Side-chain changes in a minibinder for a DUF4352 protein

The target is a DUF4352 domain-containing protein from Bacilli, possibly one domain of it: MSLFVVASLAACGDEVTEEKDINSVNTDEENANEENDEEAESETKEVAEVVADDNYIKATLVSVEHKVDELFDEEKYTINFDLENKTSDKLTVQARDVSIDGTMVDDMVFFSEDIAGDKKANGKMDIENYEGALPEMKEDIEFTLIIVDDETYETLAEHDVKVDF

The starting binder has 63 residues: LKELIRFLKAELKRLEAEYYQALAELKRAGGNDEAIKKRIRRLIREIREVQDEMRAYAKLANQ

The site spans strands and loops of the target and is rich in acidic and aromatic residues. The binder's first helix meets target D150, F110 and Y130, while its second runs from Y130 past D107, R96 and Q94 to Y153. All structures and binding effects here come from computer prediction, with none measured in a laboratory.

Each candidate makes changes to the template, the best design so far, and is compared with it. In the numbered paragraphs, residues above 63 are the target's and the rest are the binder's.

1. Would the binder bind better or worse after K13→Y + K37→M? On the first helix, K13 forms a salt bridge with target D114. On the second, K37 rests against Y130. Result: Worse, by prediction. Y13 finds no lasting partner, M37 stays against Y130, and the binder settles differently. Removing positive charge may be costly beside such an acidic surface. The starting design remains the template.

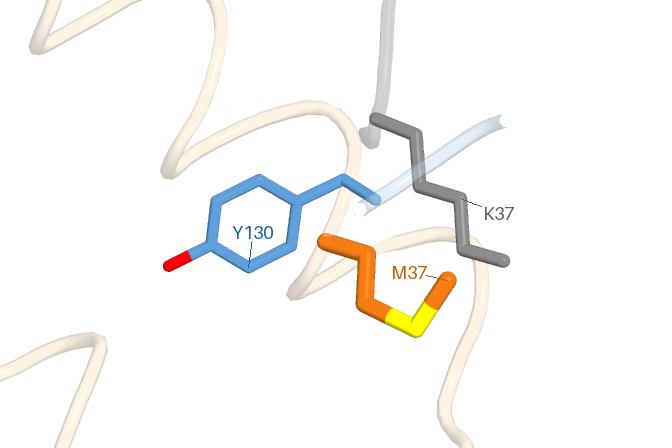
K37→M beside target Y130, with the old side chain gray, the new one orange and target residues blue. In every panel, a dashed line is a polar contact in that particular model; the text follows the consensus of the predictions, so the two can differ.

2. If you tried K27→R + N32→R, what outcome would you anticipate? Neither K27, late in the first helix, nor N32, in the connecting loop, has a steady target contact. Result: A predicted improvement. R27 pairs with target E74 and E128, despite nearby K76, and R32 hydrogen-bonds to the L71 backbone and lies against D73. The binder repositions, letting K37 pair with D73 while K13 loses D114. The arginines probably help by engaging this acidic patch. This becomes the template.

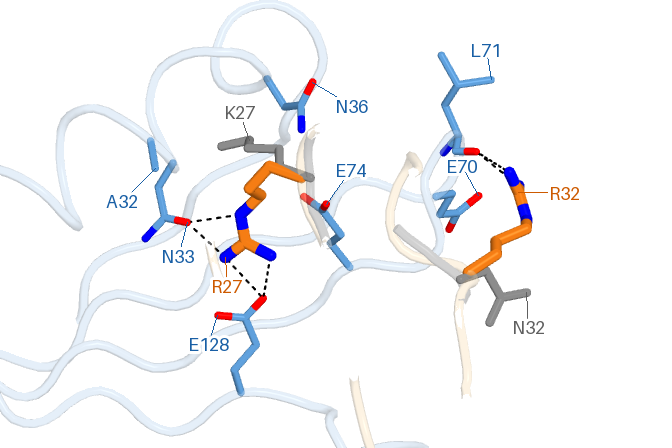
K27→R + N32→R near target E70, L71, E74 and E128, with the old binder overlaid on the new pose.

3. Does Y20→F + R48→H damage binding? Y20, on the first helix, lies against target F110. R48, on the second, contacts R96, hydrogen-bonds to the D106 backbone and pairs with D107. Result: It doesn't; predicted binding is stable. F20 still meets F110, suggesting that the hydroxyl is dispensable. H48 keeps the R96 contacts and reaches the V109 backbone, perhaps offsetting the loss of D106 and D107. Neither change is kept.

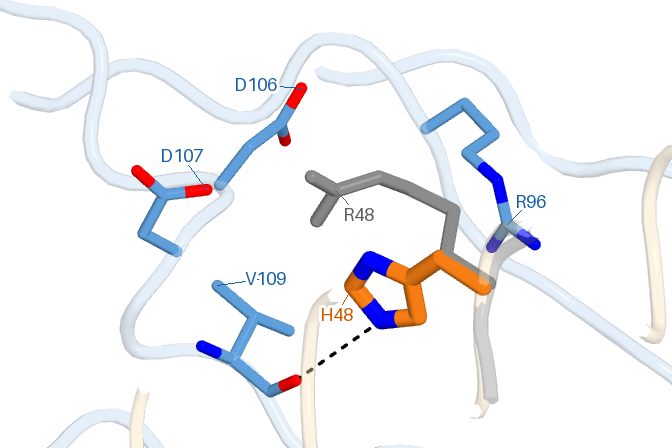
R48→H among target R96, D106, D107 and V109.

4. Is binding better or worse with I47→V + R55→Q? Both sit on the second helix. I47 only grazes target F110, while R55 hydrogen-bonds to Q94 and lies across I146, V148 and Y153, close to the like charge of R96. Result: Apparently worse, in the model. V47 loses touch. Q55 hydrogen-bonds to Q94 and T155 and retains V148 and Y153, but leaves I146. A long, positive side chain may be worth the repulsion from R96. The template stands.

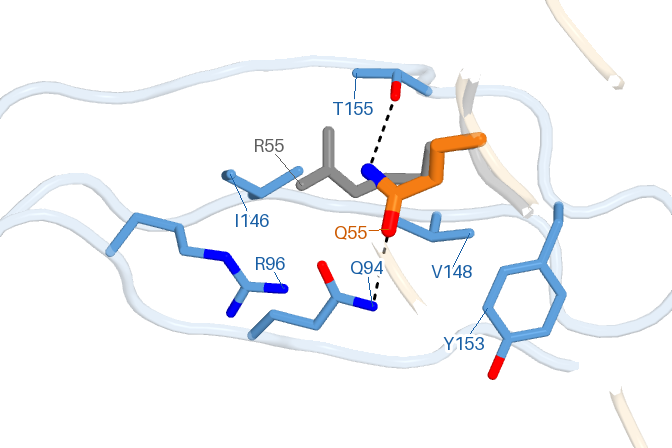
R55→Q with target Q94, R96, I146, V148, Y153 and T155.

5. What would you expect from L12→E + Y57→Q? L12, on the first helix, brushes target Y153, and Y57, on the second, has no regular partner. Result: Essentially no predicted change. E12 skims S112 and Y153, and Q57 stays unengaged, so both positions seem peripheral. Binder E16 loses its hydrogen bond to S112 without evident cost. The template is unchanged.

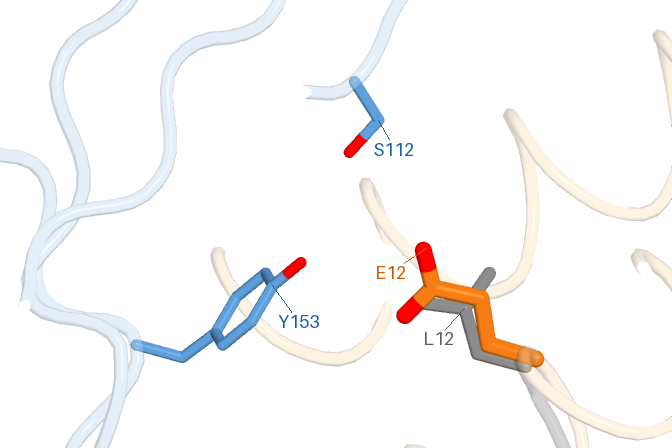
L12→E near target S112 and Y153.

6. Does Y20→F + L23→K harm binding? On the first helix, Y20 sits against target F110 and L23 against Y130. Result: It doesn't; predicted binding improves. F20 preserves the ring contact, and K23 forms a salt bridge with E128. R27 leaves E128 and the neighborhood of K76 to engage D69 and F72. Better charge pairing is the likely reason, though L23→K is never tried alone. Both changes enter the template.

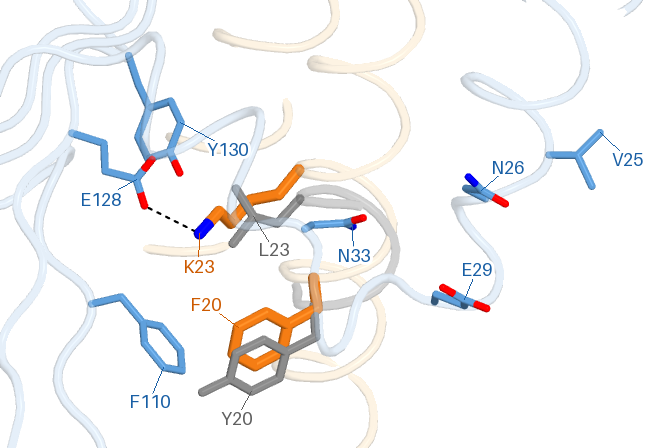
Y20→F + L23→K with target F110, E128 and Y130.

7. Would the binder hold the target more or less tightly after Q51→F + R55→W? Q51, on the second helix, leans on target Q94 and hydrogen-bonds to R96. R55 bonds to Q94 and covers I146, V148 and Y153. Result: Less tightly, the prediction suggests. F51 touches Q94, V148 and Y153, while W55 meets I146 and E158 and hydrogen-bonds to T155. The rings find surface to cover, but that seemingly fails to replace the hydrogen bonds to Q94 and R96. Both are discarded.

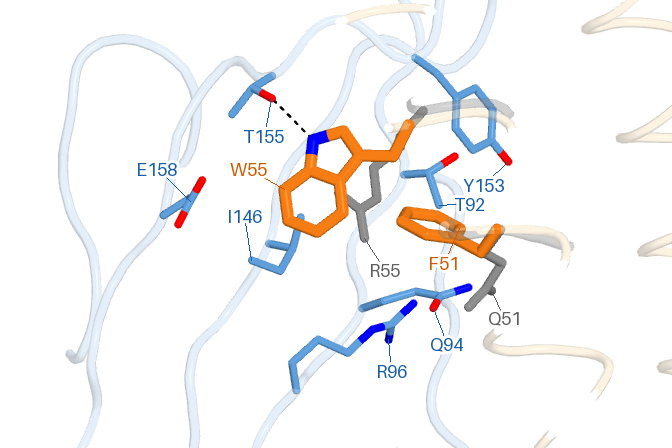
Q51→F + R55→W near target Q94, R96, I146, Y153, T155 and E158.

8. What outcome would you anticipate from I5→F + R45→I? I5, early in the first helix, rests on target Y153. R45, midway along the second, forms a salt bridge with D107. Result: A large predicted decline. F5 moves to V148, I45 has no stable contact, and the binder shifts, breaking K9's hydrogen bond to the D150 backbone. Either the bulky ring or the lost charge pair could be responsible. The template stays.

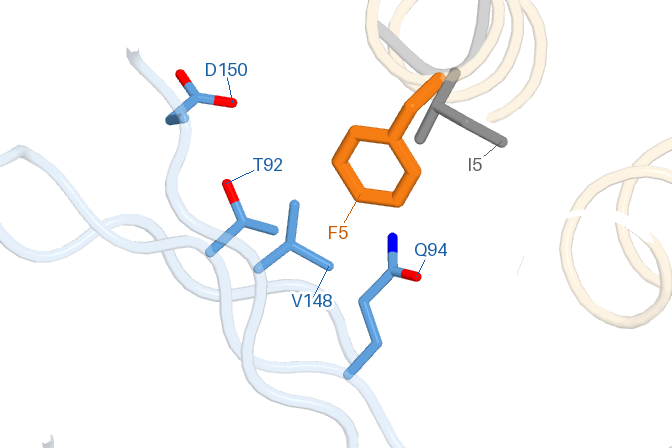
I5→F near target Q94, V148 and D150, with the old binder overlaid on the new pose.

9. Is K23→R + G30→D damaging? K23 pairs with target E128, and G30, in the binder's loop, lightly touches L71, F72 and D73. Result: It is; predicted binding suffers. R23 keeps E128 but comes close to positive K76, and D30 brings a negative charge near D73. Charge repulsion is plausible, as is the loss of glycine's flexibility in the loop. Neither change carries forward.

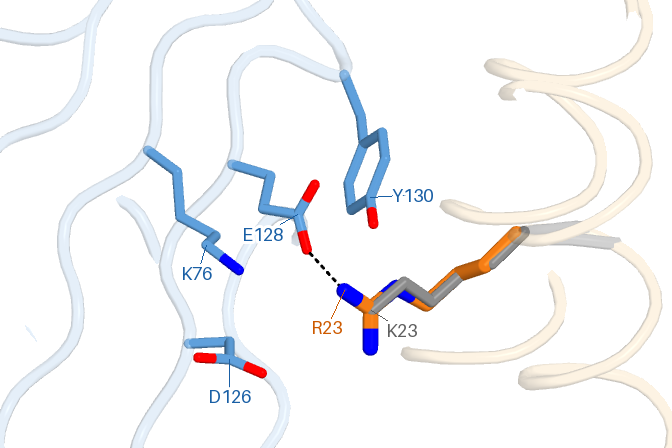
K23→R among target K76, D126, E128 and Y130, with the old binder overlaid on the new pose.

10. Would the binder fare better or worse with L26→Y + K37→M? L26, on the first helix, and K37 both lie against target Y130, and K37 also pairs with D73. Result: Worse, as modelled. Y26 turns to E74 and the F72 backbone. M37 keeps Y130 but cannot form the salt bridge, and binder Y19 and R41 lose their hydrogen bonds to Y130. A looser hold on that tyrosine and on D73 probably explains the drop. The template stands.

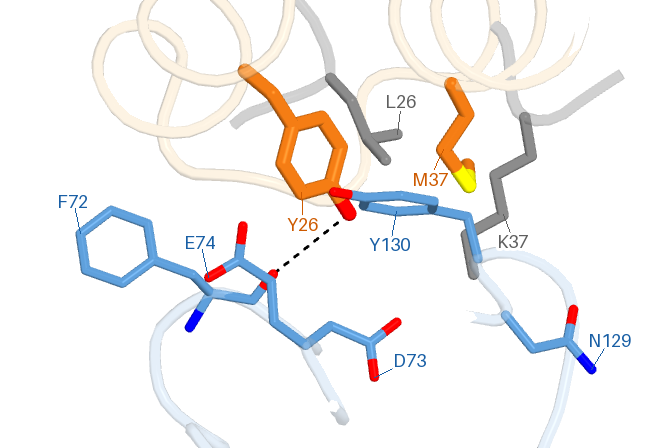
L26→Y + K37→M with target F72, D73, E74 and Y130.

11. If you made R27→L + R55→A, what would you expect? R27 pairs with target D69 and E74 and lies against F72. R55 spans Q94, I146, V148 and Y153. Result: A predicted decline. L27 has no lasting contact, and A55 only brushes Y153 and T155. Both ends of the interface lose reach and charge, so the cost cannot be assigned to either. The arginines stay.

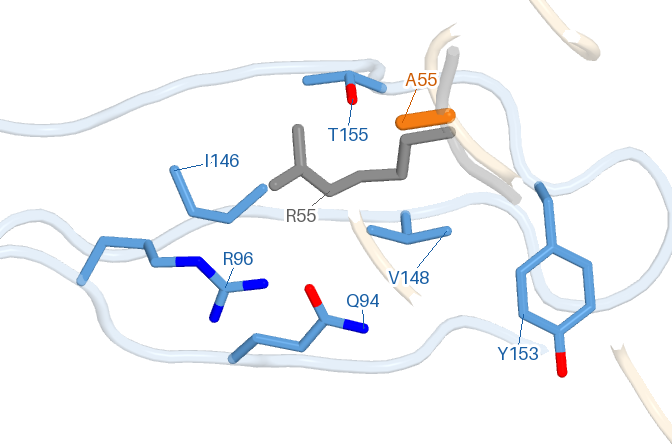
R55→A with target Q94, I146, V148, Y153 and T155.

12. Does K37→R + I44→F hurt binding? K37 contacts target D73 and Y130, and I44, on the second helix, nestles among D107, M108 and Y130. Result: It does; predicted binding suffers badly. R37 retains its partners and adds a hydrogen bond to the Y130 backbone. F44 holds only M108, and neighboring R45 loses its salt bridge to D107. An ill-fitting ring at 44 is the likelier cause, though it is not tested alone. Both changes are dropped.

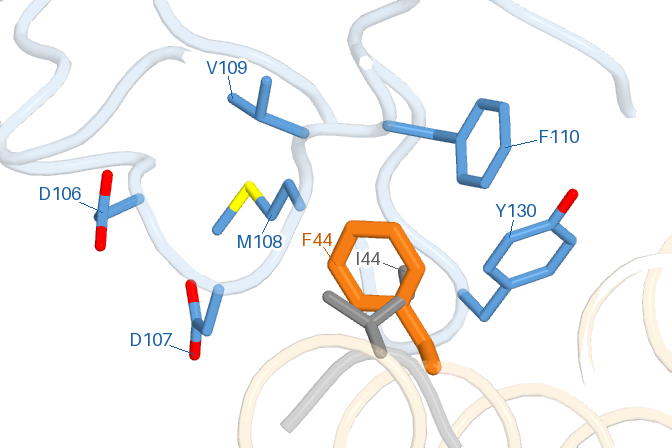
I44→F amid target D107, M108, F110 and Y130.

13. Is binding better or worse after L12→K + R55→K? L12 grazes target Y153, while R55 hydrogen-bonds to Q94 and covers I146, V148 and Y153. Result: Neither; it is predicted to be similar. K12 stays marginal. K55 keeps Q94 and Y153 but gives up I146 and V148. Since candidates with Q, W or A here all decline, a long, positive side chain may matter more than that extra coverage. The template is retained.

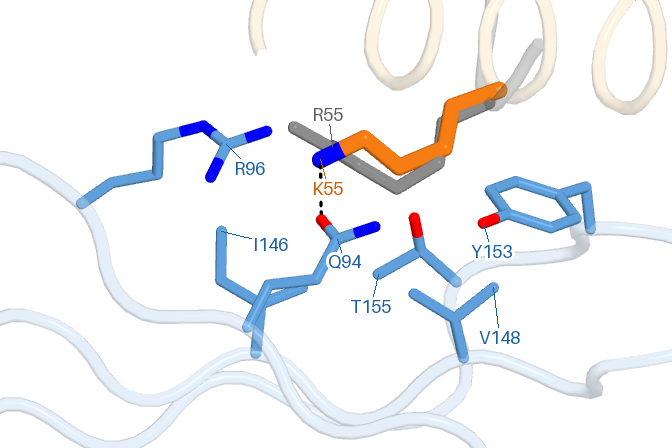
R55→K near target Q94, R96, I146, V148 and Y153.

14. What would you anticipate from L12→F + I44→A? L12 is at the fringe, by target Y153, whereas I44 touches D107, M108 and Y130. Result: A computed decline. F12 merely skims S112, A44 loses its contacts, and R45 again lets go of D107. Position 12 has tolerated other changes, so suspicion falls on 44, where alanine seems too small and phenylalanine too large. The template stays.

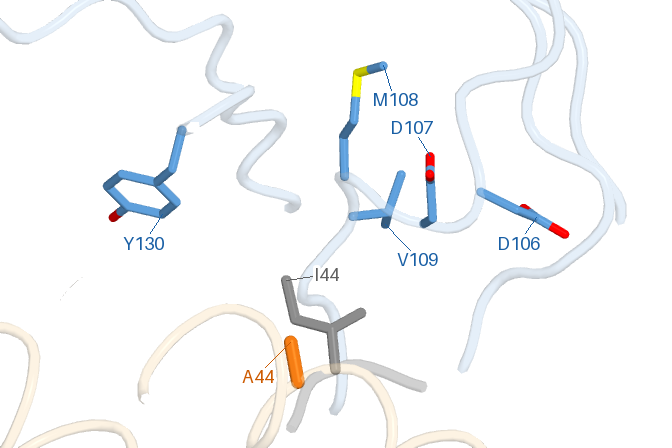
I44→A near target D107, M108 and Y130.

15. Does I40→V + Q51→M weaken binding? On the second helix, I40 rests on target Y130, while Q51 meets Q94 and hydrogen-bonds to R96. Result: It does, by prediction. V40 still reaches Y130 and M51 still touches Q94, but the R96 bond is gone and R55 trades Q94 for T155. As with phenylalanine at 51, the missing polar group may be the problem, though the smaller valine could contribute. Neither is adopted.

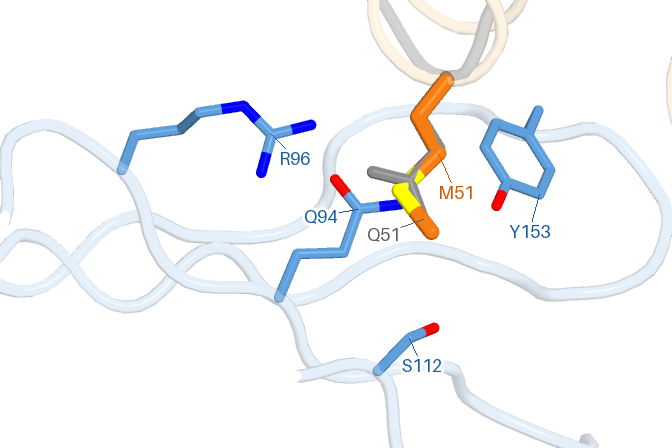
Q51→M with target Q94, R96, S112 and Y153.

16. Would the binder do better or worse with F20→K + I40→S? F20 lies against target F110, and I40 against Y130. Result: Worse, according to the model. K20 finds no steady partner. S40 remains by Y130, but binder R41 loses its bond to that residue's backbone, and I44 and R45 slip from D107. Polar side chains probably suit these aromatic surfaces poorly, and added positive charge is no evident help without a partner. The template holds.

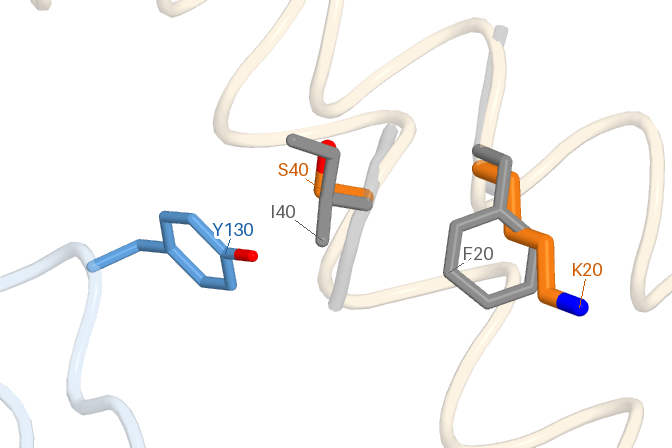
F20→K + I40→S with target Y130, the old binder overlaid on the new pose.

17. What outcome would you expect from R27→F + K37→I? R27 engages target D69, E74 and F72, and K37 engages D73 and Y130. Result: A predicted decline. F27 makes no consistent contact, and I37 keeps only Y130. The binder moves, and R32 loses its hold on E70 and D73. Hydrophobic side chains cannot replace salt bridges, which likely explains the release of this acidic stretch. Both changes are set aside.

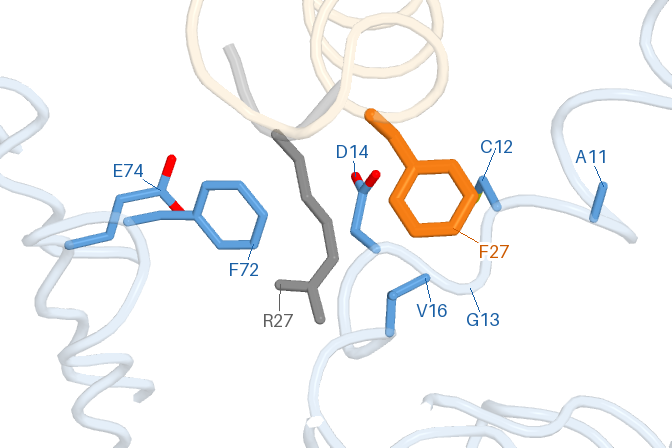
R27→F with target F72 and E74.

18. Is binding damaged by R32→K + N62→S? R32 hydrogen-bonds to the backbone of target E70 and lies against D73. N62, at the end of the second helix, brushes E154. Result: It isn't; predicted binding is stable. K32 exchanges the backbone bond for a salt bridge with D73, and S62 has no regular contact. Either positive residue appears to serve in the loop. The template is unchanged.

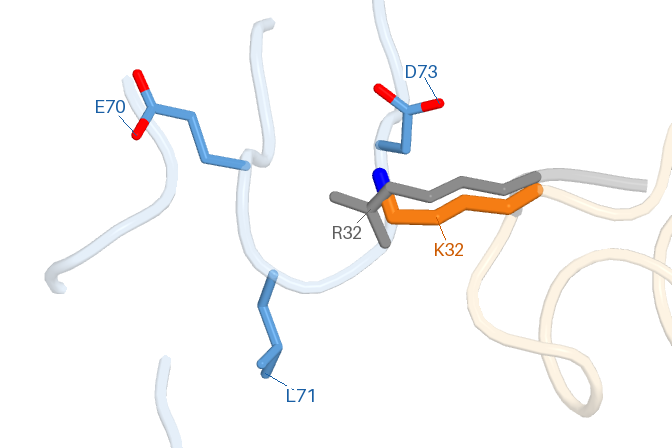
R32→K beside target E70, L71 and D73.

19. Would the binder bind better or worse after I5→R + F20→L? I5 rests on target Y153, and F20 on F110. Result: Neither; the prediction is about the same. R5 hydrogen-bonds to the E151 backbone and touches T152, while L20 loses steady contact with F110. The new contacts may offset the old, or neither position may be essential. The template stays.

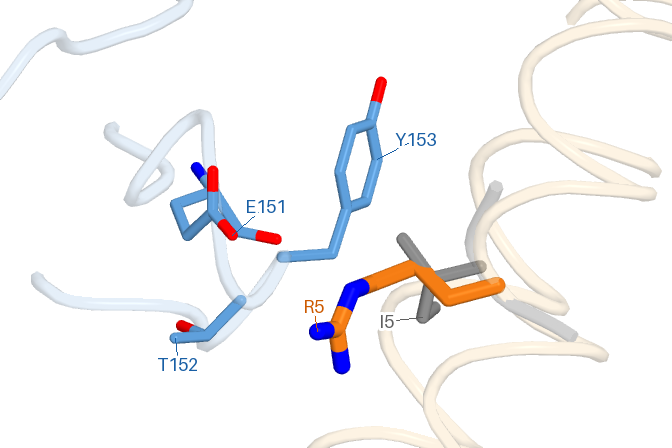
I5→R near target E151, T152 and Y153.

The best design overall is candidate 6, carrying Y20→F + L23→K + K27→R + N32→R. It has a confidently modelled interface and is predicted to bind far better than the start: LKELIRFLKAELKRLEAEYFQAKAELRRAGGRDEAIKKRIRRLIREIREVQDEMRAYAKLANQ

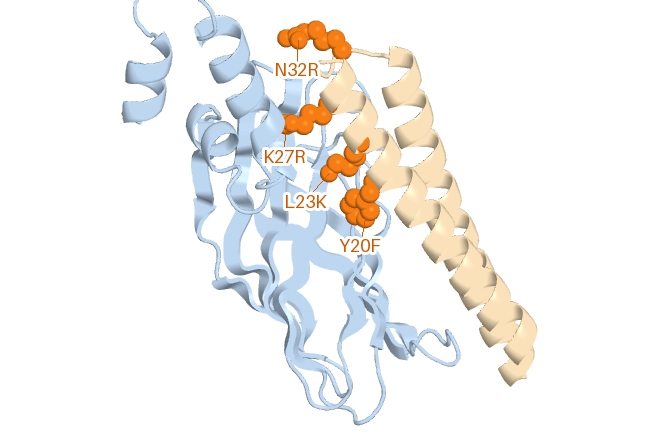
The final complex, with the target pale blue, the binder pale orange and side chains that differ from the start as orange spheres.

What does this target want? Because the changes come in pairs, preferences at single positions are inferences. The predictions chiefly favor positive side chains facing its acidic residues: binder K23 at E128, R27 at D69 and E74, arginine or lysine at 32 and K37 near D73, and R45 at D107.

They also favor keeping binder Y19, L26, I40 and R41 around target Y130, with a medium-sized hydrophobic residue such as isoleucine at 44. Further along, they favor glutamine at 51 for hydrogen bonding to target R96, and arginine or lysine at 55 to reach Q94 and Y153. Binder positions 12, 57 and 62 look permissive, and 20 accommodates tyrosine, phenylalanine or leucine.

The predictions argue against trading salt bridges or the polar group at 51 for hydrophobic bulk, greatly enlarging or shrinking residue 44, and, more tentatively, placing negative charge in the binder's loop beside target D73.